# Fitting a helical minibinder to a bacterial endonuclease

The target is a bacterial endonuclease, or possibly one domain of it. The site in question combines a short strand with nearby helices and loops, and its surface is rich in arginine, lysine and histidine.

Target sequence: MTWHLYILRCCDGSLYTGIARDLQRRLHEHNHGARGARYTRSRRPVCLAYSERFESHGEALRREHQVKRMRREQKLALIRNPGLG

The binder has 93 residues, forming three helices behind an acidic leading loop.

Starting sequence: GNGEEDDEDDMSPEDAIWQMQELLETLEELLESIDADPSELSDARYQLRVYRRELERYERAVERGAPDDEVRRLRRRLRRAVDRVFDEIDRLQ

Computed backbone of the complex, before any changes:
Amino acid sequence: MTWHLYILRCCDGSLYTGIARDLQRRLHEHNHGARGARYTRSRRPVCLAYSERFESHGEALRREHQVKRMRREQKLALIRNPGLG
Amino acid sequence: GNGEEDDEDDMSPEDAIWQMQELLETLEELLESIDADPSELSDARYQLRVYRRELERYERAVERGAPDDEVRRLRRRLRRAVDRVFDEIDRLQ
Repeated sequence: MTWHLYILRCCDGSLYTGIARDLQRRLHEHNHGARGARYTRSRRPVCLAYSERFESHGEALRREHQVKRMRREQKLALIRNPGLG
Repeated sequence: GNGEEDDEDDMSPEDAIWQMQELLETLEELLESIDADPSELSDARYQLRVYRRELERYERAVERGAPDDEVRRLRRRLRRAVDRVFDEIDRLQ
């Protein structure tokens, strides 16, 4: 079962990390309606800057936790060099 | 000093609380989905209760306007509690 870790770039330049099974649907939710995250709702539009695939929910969650602990410069390095993960 | 920006510095305490509440709920759902004996789940469930308690402590400190050093200390405790939950879940998979 496929899960994605993703990083969004928000309109104010901030970065948001999340996970989803369907990136296109989740990106749409972040940009429209009430089903997005509270953080991104006030910072629309947002765009997909980075993603990684995982075969399990647990692995994706652990990666999300790791990435959320990264400093901004580390997240930007992932976006520029996606093979580092 | 320190010129490095931290992602925590870019997020308000209220937004951080919201994300940690969402993570707690997601981890509870993940644990319910794991095919394991109830006795194997007990350590992970215990660590989830610790996570919930530490999140409540952090939330109350933010609501009271606690000093920055106390808020930072509680955030570190919360992060360690999350790490312990993931450690237990990793053992189940």

Nothing here was measured in a lab: structures and outcomes alike are computer predictions. Each step tries one or more swaps on the baseline, the best design so far. The starting design has no reliable docked position, so its residues have no contacts we can trust.

## The binder's helices and leading loop

What is the best estimate for E14D, which shortens an acidic side chain in helix 1: stronger, weaker or preserved binding? Preserved, by this estimate. The charge is the same, the binder remains unplaced, and the baseline stays.

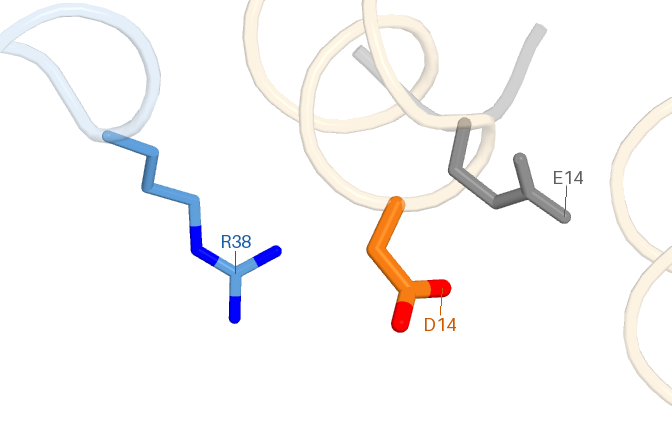
E14D near target Arg38, with the old side chain gray, the new one orange and target residues blue. Each close-up shows one of several predicted models, with close polar atoms joined by dashes; the text counts only contacts that most of the models share.

What does D90L, trading an acid in helix 3 for a hydrophobic residue, do to the interaction? Nothing notable is predicted. Leucine alone does not settle the binder onto the target, and the swap is dropped.

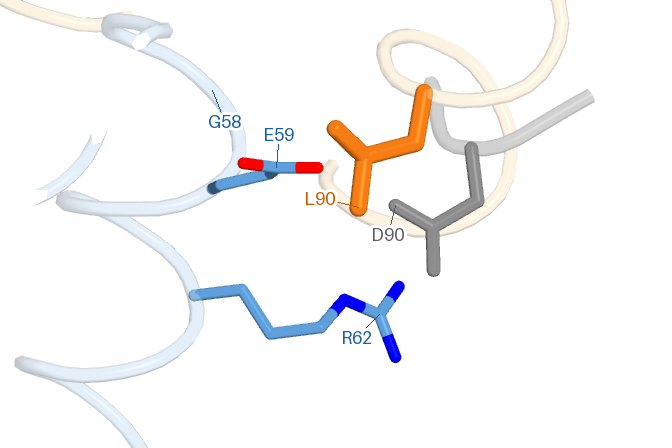
D90L with target Gly58, Glu59 and Arg62.

What would you expect from L30F, which puts an aromatic ring in helix 1? Probably nothing. The added bulk yields no dependable placement, so the binder keeps Leu30.

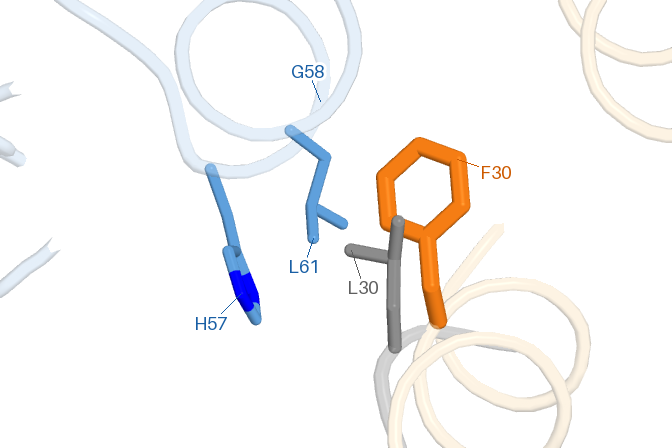
L30F with target His57, Gly58 and Leu61.

How does D15E + D87Y, lengthening an acid in helix 1 and replacing one in helix 3, compare with the baseline? It probably underperforms and is set aside. Losing a negative charge might hurt against so basic a site, but there are no trustworthy contacts to check.

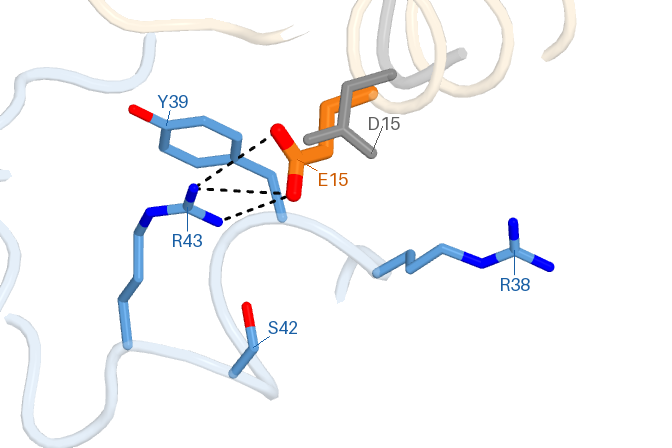
D15E with target Arg38, Tyr39, Ser42 and Arg43.

Is Q19W + E22Y + Q93L, with two aromatics in helix 1 and a leucine at the tail, a better binder? No, it is predicted to bind worse. The extra hydrophobic surface finds no definite home, and all three swaps are discarded.

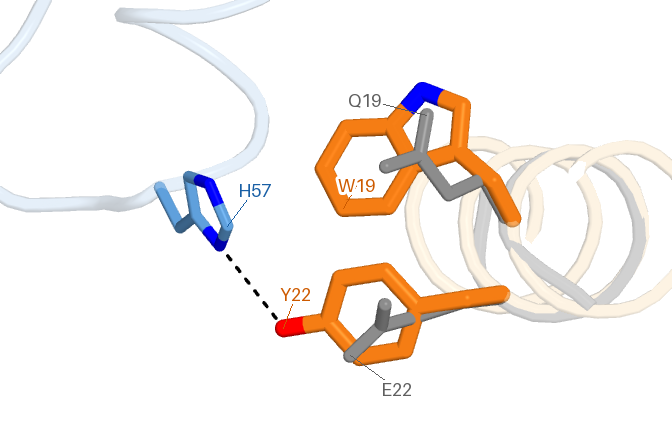
Q19W + E22Y near target His57, with the old binder laid onto the new pose.

Suppose the binder takes on D10W + L23H + F86Q, spread over the leading loop and helices 1 and 3: would it fare worse against the target, or better? Worse, in the prediction. Two hydrophobic helix residues turn polar, which could disturb the fold, though no contacts confirm it. The baseline stands.

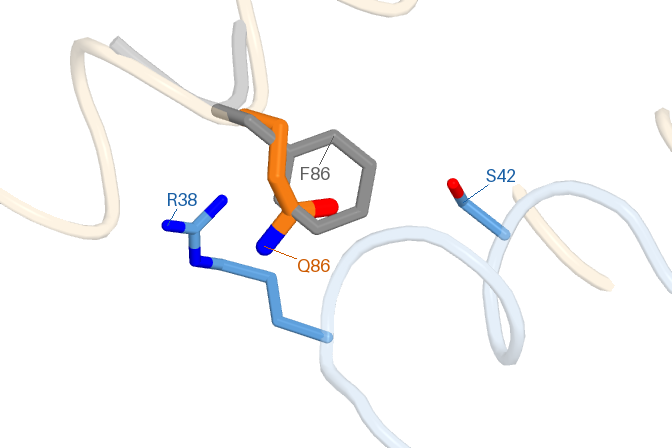
F86Q near target Arg38 and Ser42, with the old binder laid onto the new pose.

Does M11V + W18Q, shrinking a loop residue and removing a ring from helix 1, strengthen, weaken or preserve binding? It weakens it, by this estimate. Both swaps give up hydrophobic surface, but with the binder still unplaced the cause is uncertain. Neither is kept.

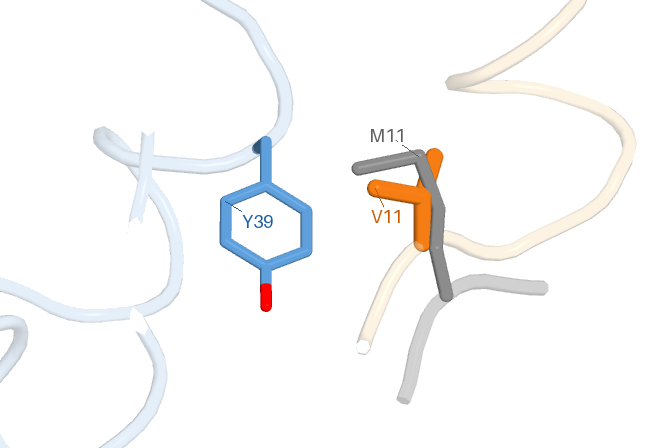
M11V with target Tyr39.

## Helix 3 and the tail

What does D90V + Q93E, which removes an acid from helix 3 and adds one at the tail, do to the interaction? It is predicted to tighten it, and the pair becomes the baseline.

The binder now has a credible pose. Its Val90 rests against target Glu59, while its Glu93 hydrogen-bonds to target Ser56 and the backbone of Gly58. A carboxylate suits the start of a helix, where backbone NH groups lie exposed, and valine may spare a repulsion from Glu59. Still, removing that acid with leucine did little, and neither new swap is tested alone.

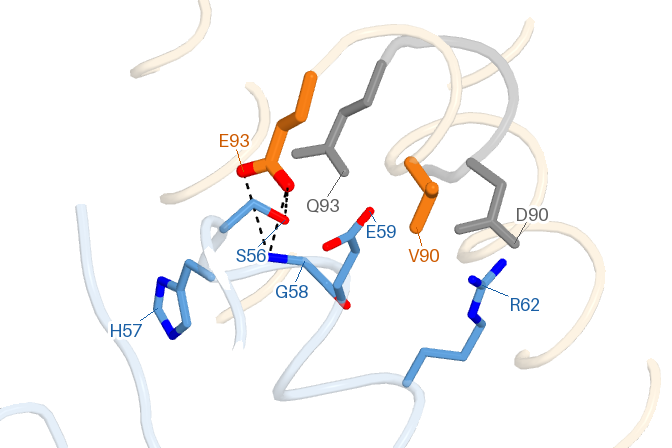
D90V + Q93E with target Ser56, His57, Gly58, Glu59 and Arg62.

Binder Glu4 has no lasting contact, while Phe86 lies against target Leu61, Arg62 and His65. What would you expect from E4V + F86Y? Probably much weaker binding. The pose is no longer reliable, and the pair is rejected. Tyrosine's hydroxyl may crowd a snug patch, though the lost charge in the loop could also contribute.

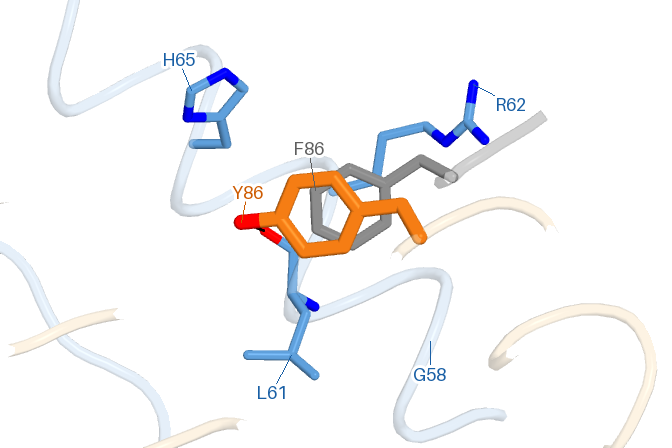
F86Y with target Gly58, Leu61, Arg62 and His65.

Binder Asp10 has no regular partner, and Arg79 presses against target Arg69, positive against positive. How does D10G + R79S compare with the baseline? It probably outperforms it, and both swaps carry forward.

Neither new residue holds a steady contact, but the binder shifts and the backbone of its Asp83 hydrogen-bonds to target Arg62. Relief of charge repulsion is a plausible reason, although the glycine's share is unknown.

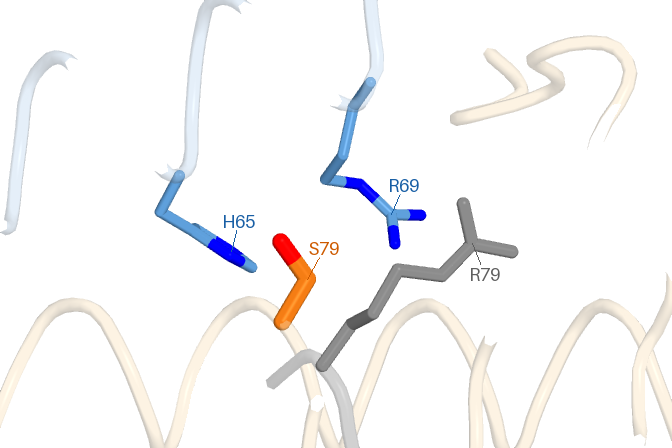
R79S with target His65 and Arg69.

Binder Phe86 still sits on target Leu61, Arg62 and His65. Is F86L a better binder? Yes, it is predicted to bind better, and it becomes the baseline.

Leucine covers the same residues as the pose shifts again. Binder Glu8 gains contacts with target Tyr16 and Thr17, and the backbone of binder Ser79 bonds to target His65. In exchange, binder Met20 leaves His65 and the Asp83 backbone bond goes. The smaller hydrophobic side chain apparently lets the whole binder seat more favorably.

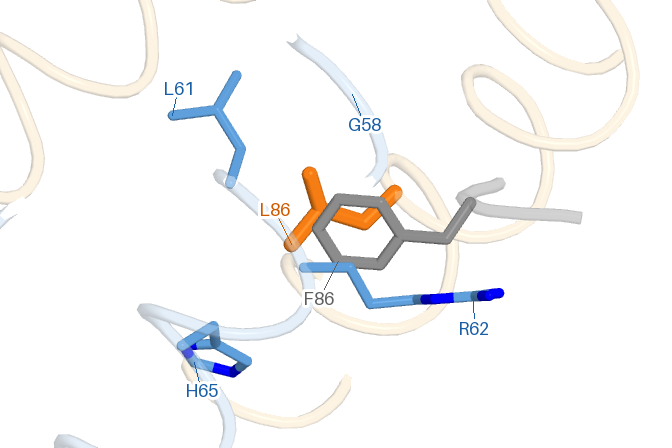
F86L with target Gly58, Leu61, Arg62 and His65.

## Helix 1 and the loop before it

Binder Glu8 touches target Tyr16, hydrogen-bonds to Thr17 and forms a salt bridge with Lys75. Binder Gln19 hydrogen-bonds to target Lys68. With E8K + Q19L, would the binder hold the target less well or more firmly? Less well, as modelled, so the pair is dropped.

The binder moves, leaving its Lys8 against target Arg69 and its Leu19 only grazing Lys68. The likely cost is lost polar pairing, plus a positive charge brought to a positive surface.

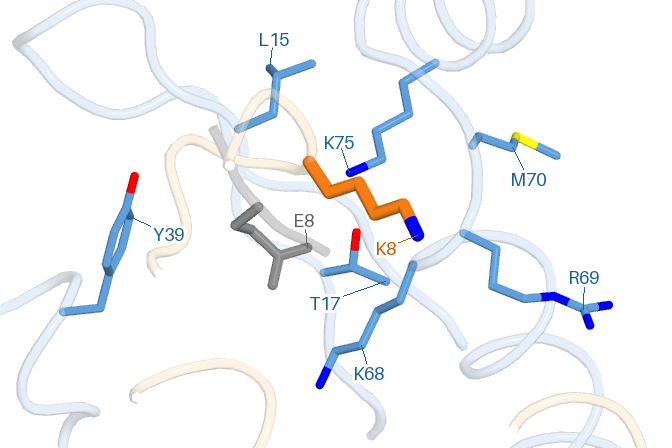
E8K with target Leu15, Thr17, Tyr39, Lys68, Arg69, Met70 and Lys75.

Binder Glu14 has no persistent contact in this pose. Does E14D strengthen, weaken or preserve binding now that the binder is docked? It preserves it, by this estimate. Aspartate finds no steady partner either, so the glutamate stays.

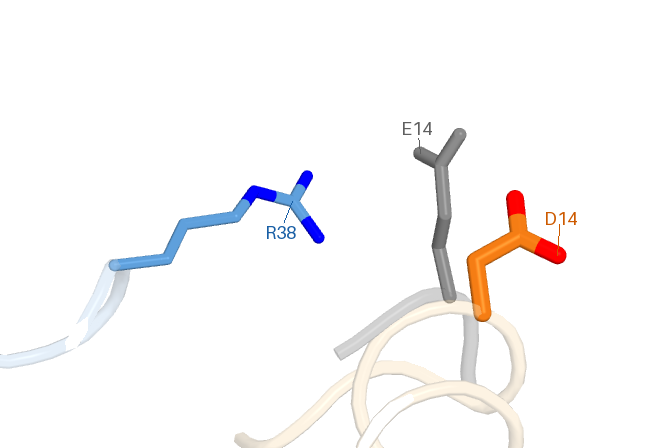
E14D beside target Arg38.

Binder Glu8 still engages target Tyr16, Thr17 and Lys75, binder Gln19 bonds to Lys68, and Arg84 in helix 3 has no steady partner. What does E8Y + Q19D + R84F do to the interaction? The prediction is that it tightens it, and all three swaps join the baseline.

Binder Asp19 forms a salt bridge with target Lys68 and both hydrogen-bonds to and leans on Tyr16. Binder Tyr8 merely brushes Lys68, and Phe84 makes no lasting contact. Nearby, binder Glu14 reaches target Arg38, while binder Asp15 meets Tyr39 and pairs with Arg43. An acid at 19 may anchor helix 1 well enough to offset the loss of Glu8, but the swaps cannot be credited separately.

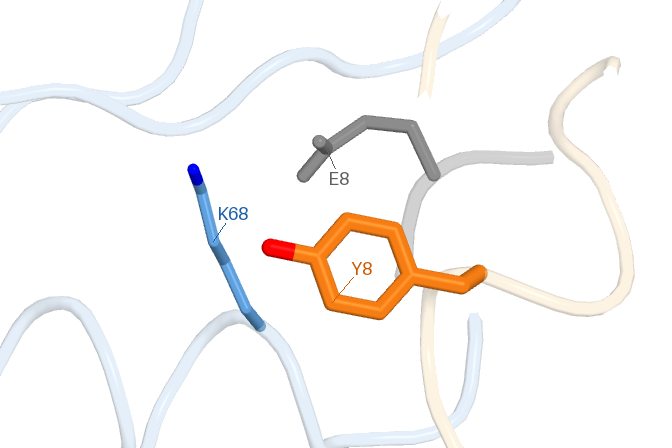
E8Y near target Lys68, with the old binder laid onto the new pose.

## Around target His65 and Lys68

Binder Asp83 hydrogen-bonds to target His65 and forms a salt bridge with Arg69. What would you expect from D83A? Probably stronger binding, and the swap is kept.

Alanine gives up both bonds and only skims His65, so the contacts do not explain the gain. Perhaps the aspartate paid more to shed its water than its bonds returned, or alanine steadies the helix.

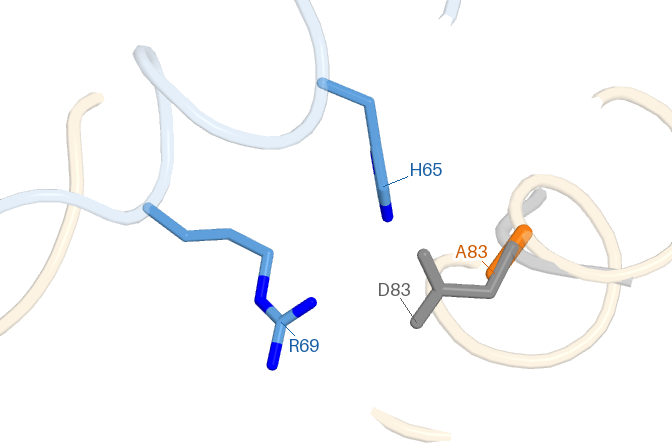
D83A with target His65 and Arg69.

Binder Asp19 holds target Tyr16 and Lys68, and binder Val82 rests on target His65. How does D19M + V82R compare with the baseline? It probably underperforms by a wide margin and is discarded.

No dependable pose survives. Methionine cannot form the salt bridge, and arginine brings length and positive charge to a spot that held a compact hydrophobic residue. Either could be responsible.

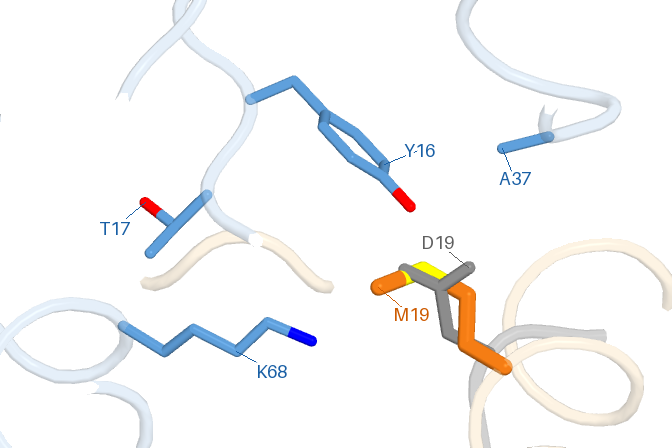
D19M with target Tyr16, Thr17, Ala37 and Lys68.

With binder Val82 against target His65, does the slightly larger V82I make a better binder? No, it is predicted to be about equal, and valine stays.

Isoleucine touches the same histidine. The leading loop gains backbone hydrogen bonds to target Lys68 and Arg69 and a contact with Arg71, while binder Glu14 lets go of target Arg38 and binder Ser79 loses its bond to His65. These changes seem to cancel.

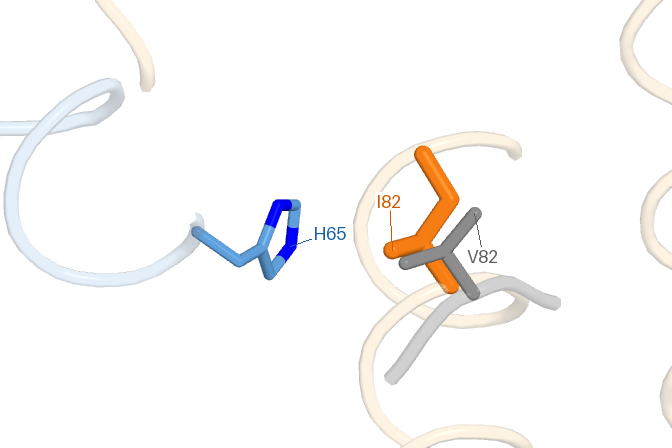
V82I against target His65.

Binder Asp19 pairs with target Tyr16 and Lys68, Leu30 touches target His57, and Leu86 covers target Leu61, Arg62 and His65. Would D19E + L30Q + L86A leave the design worse off at this site, or better? Worse off, according to the prediction, so the baseline is retained.

Binder Glu19 keeps the aspartate's contacts, and Gln30 adds a hydrogen bond to His57. Ala86, however, reaches only Arg62. Binder Thr26 also loses target Leu61, although binder Ile89 gains target Gly58. Thinner packing around Leu61 is the likeliest cost, though no swap is isolated.

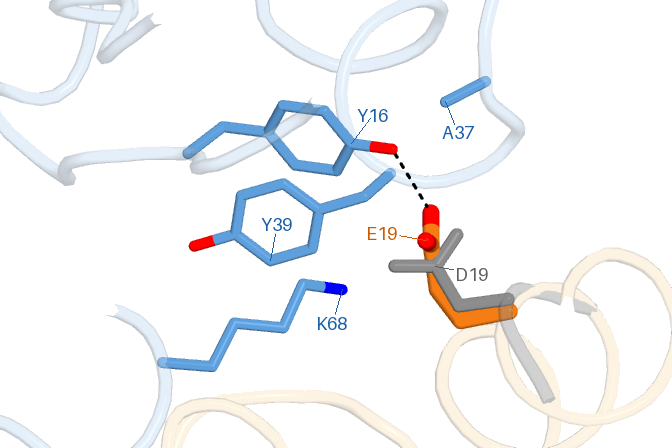
D19E with target Tyr16, Ala37, Tyr39 and Lys68.

## The whole interface

The best design carries E8Y + D10G + Q19D + R79S + D83A + R84F + F86L + D90V + Q93E. It is predicted to bind far better than the start, with a confidently modelled interface.

Final sequence: GNGEEDDYDGMSPEDAIWDMQELLETLEELLESIDADPSELSDARYQLRVYRRELERYERAVERGAPDDEVRRLRRRLSRAVAFVLDEIVRLE

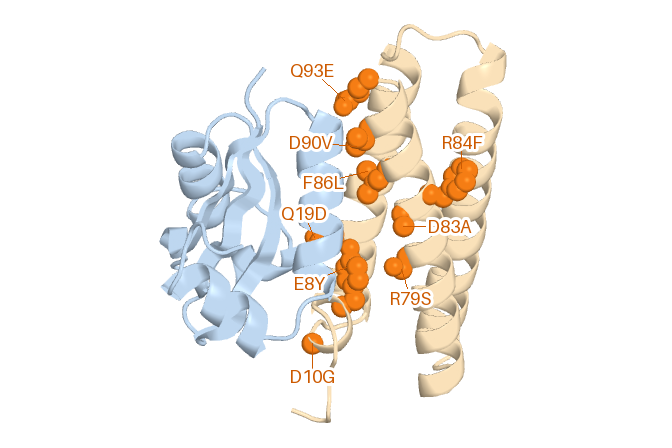
The final complex, with the target pale blue, the binder pale orange and side chains that differ from the start as orange spheres.

The predictions favor acids facing the target's basic residues. Binder Asp19 pairs with Lys68 and bonds to Tyr16, Asp15 pairs with Arg38 and Arg43, Asp7 with Lys75, and Asp87 with Arg62. At the tail, binder Glu93 bonds to target Ser56 and the Gly58 backbone.

They also favor modest hydrophobic side chains along helix 3: leucine at 86 over target Leu61, Arg62 and His65, valine or isoleucine at 82 against His65, and valine at 90 by Gly58 and Glu59. Binder Met11 and Trp18 add packing around target Tyr16 and Ala37 to Tyr39, while binder Thr26 and Leu30 meet target Leu61 and His57.

The things to avoid, mostly inferred from combined swaps, are positive charges at binder positions 8, 79 and 82, hydrophobic residues at 19, and anything as large as tyrosine or as small as alanine at 86. Nor is every salt bridge worth keeping: at 83, the predictions prefer plain alanine.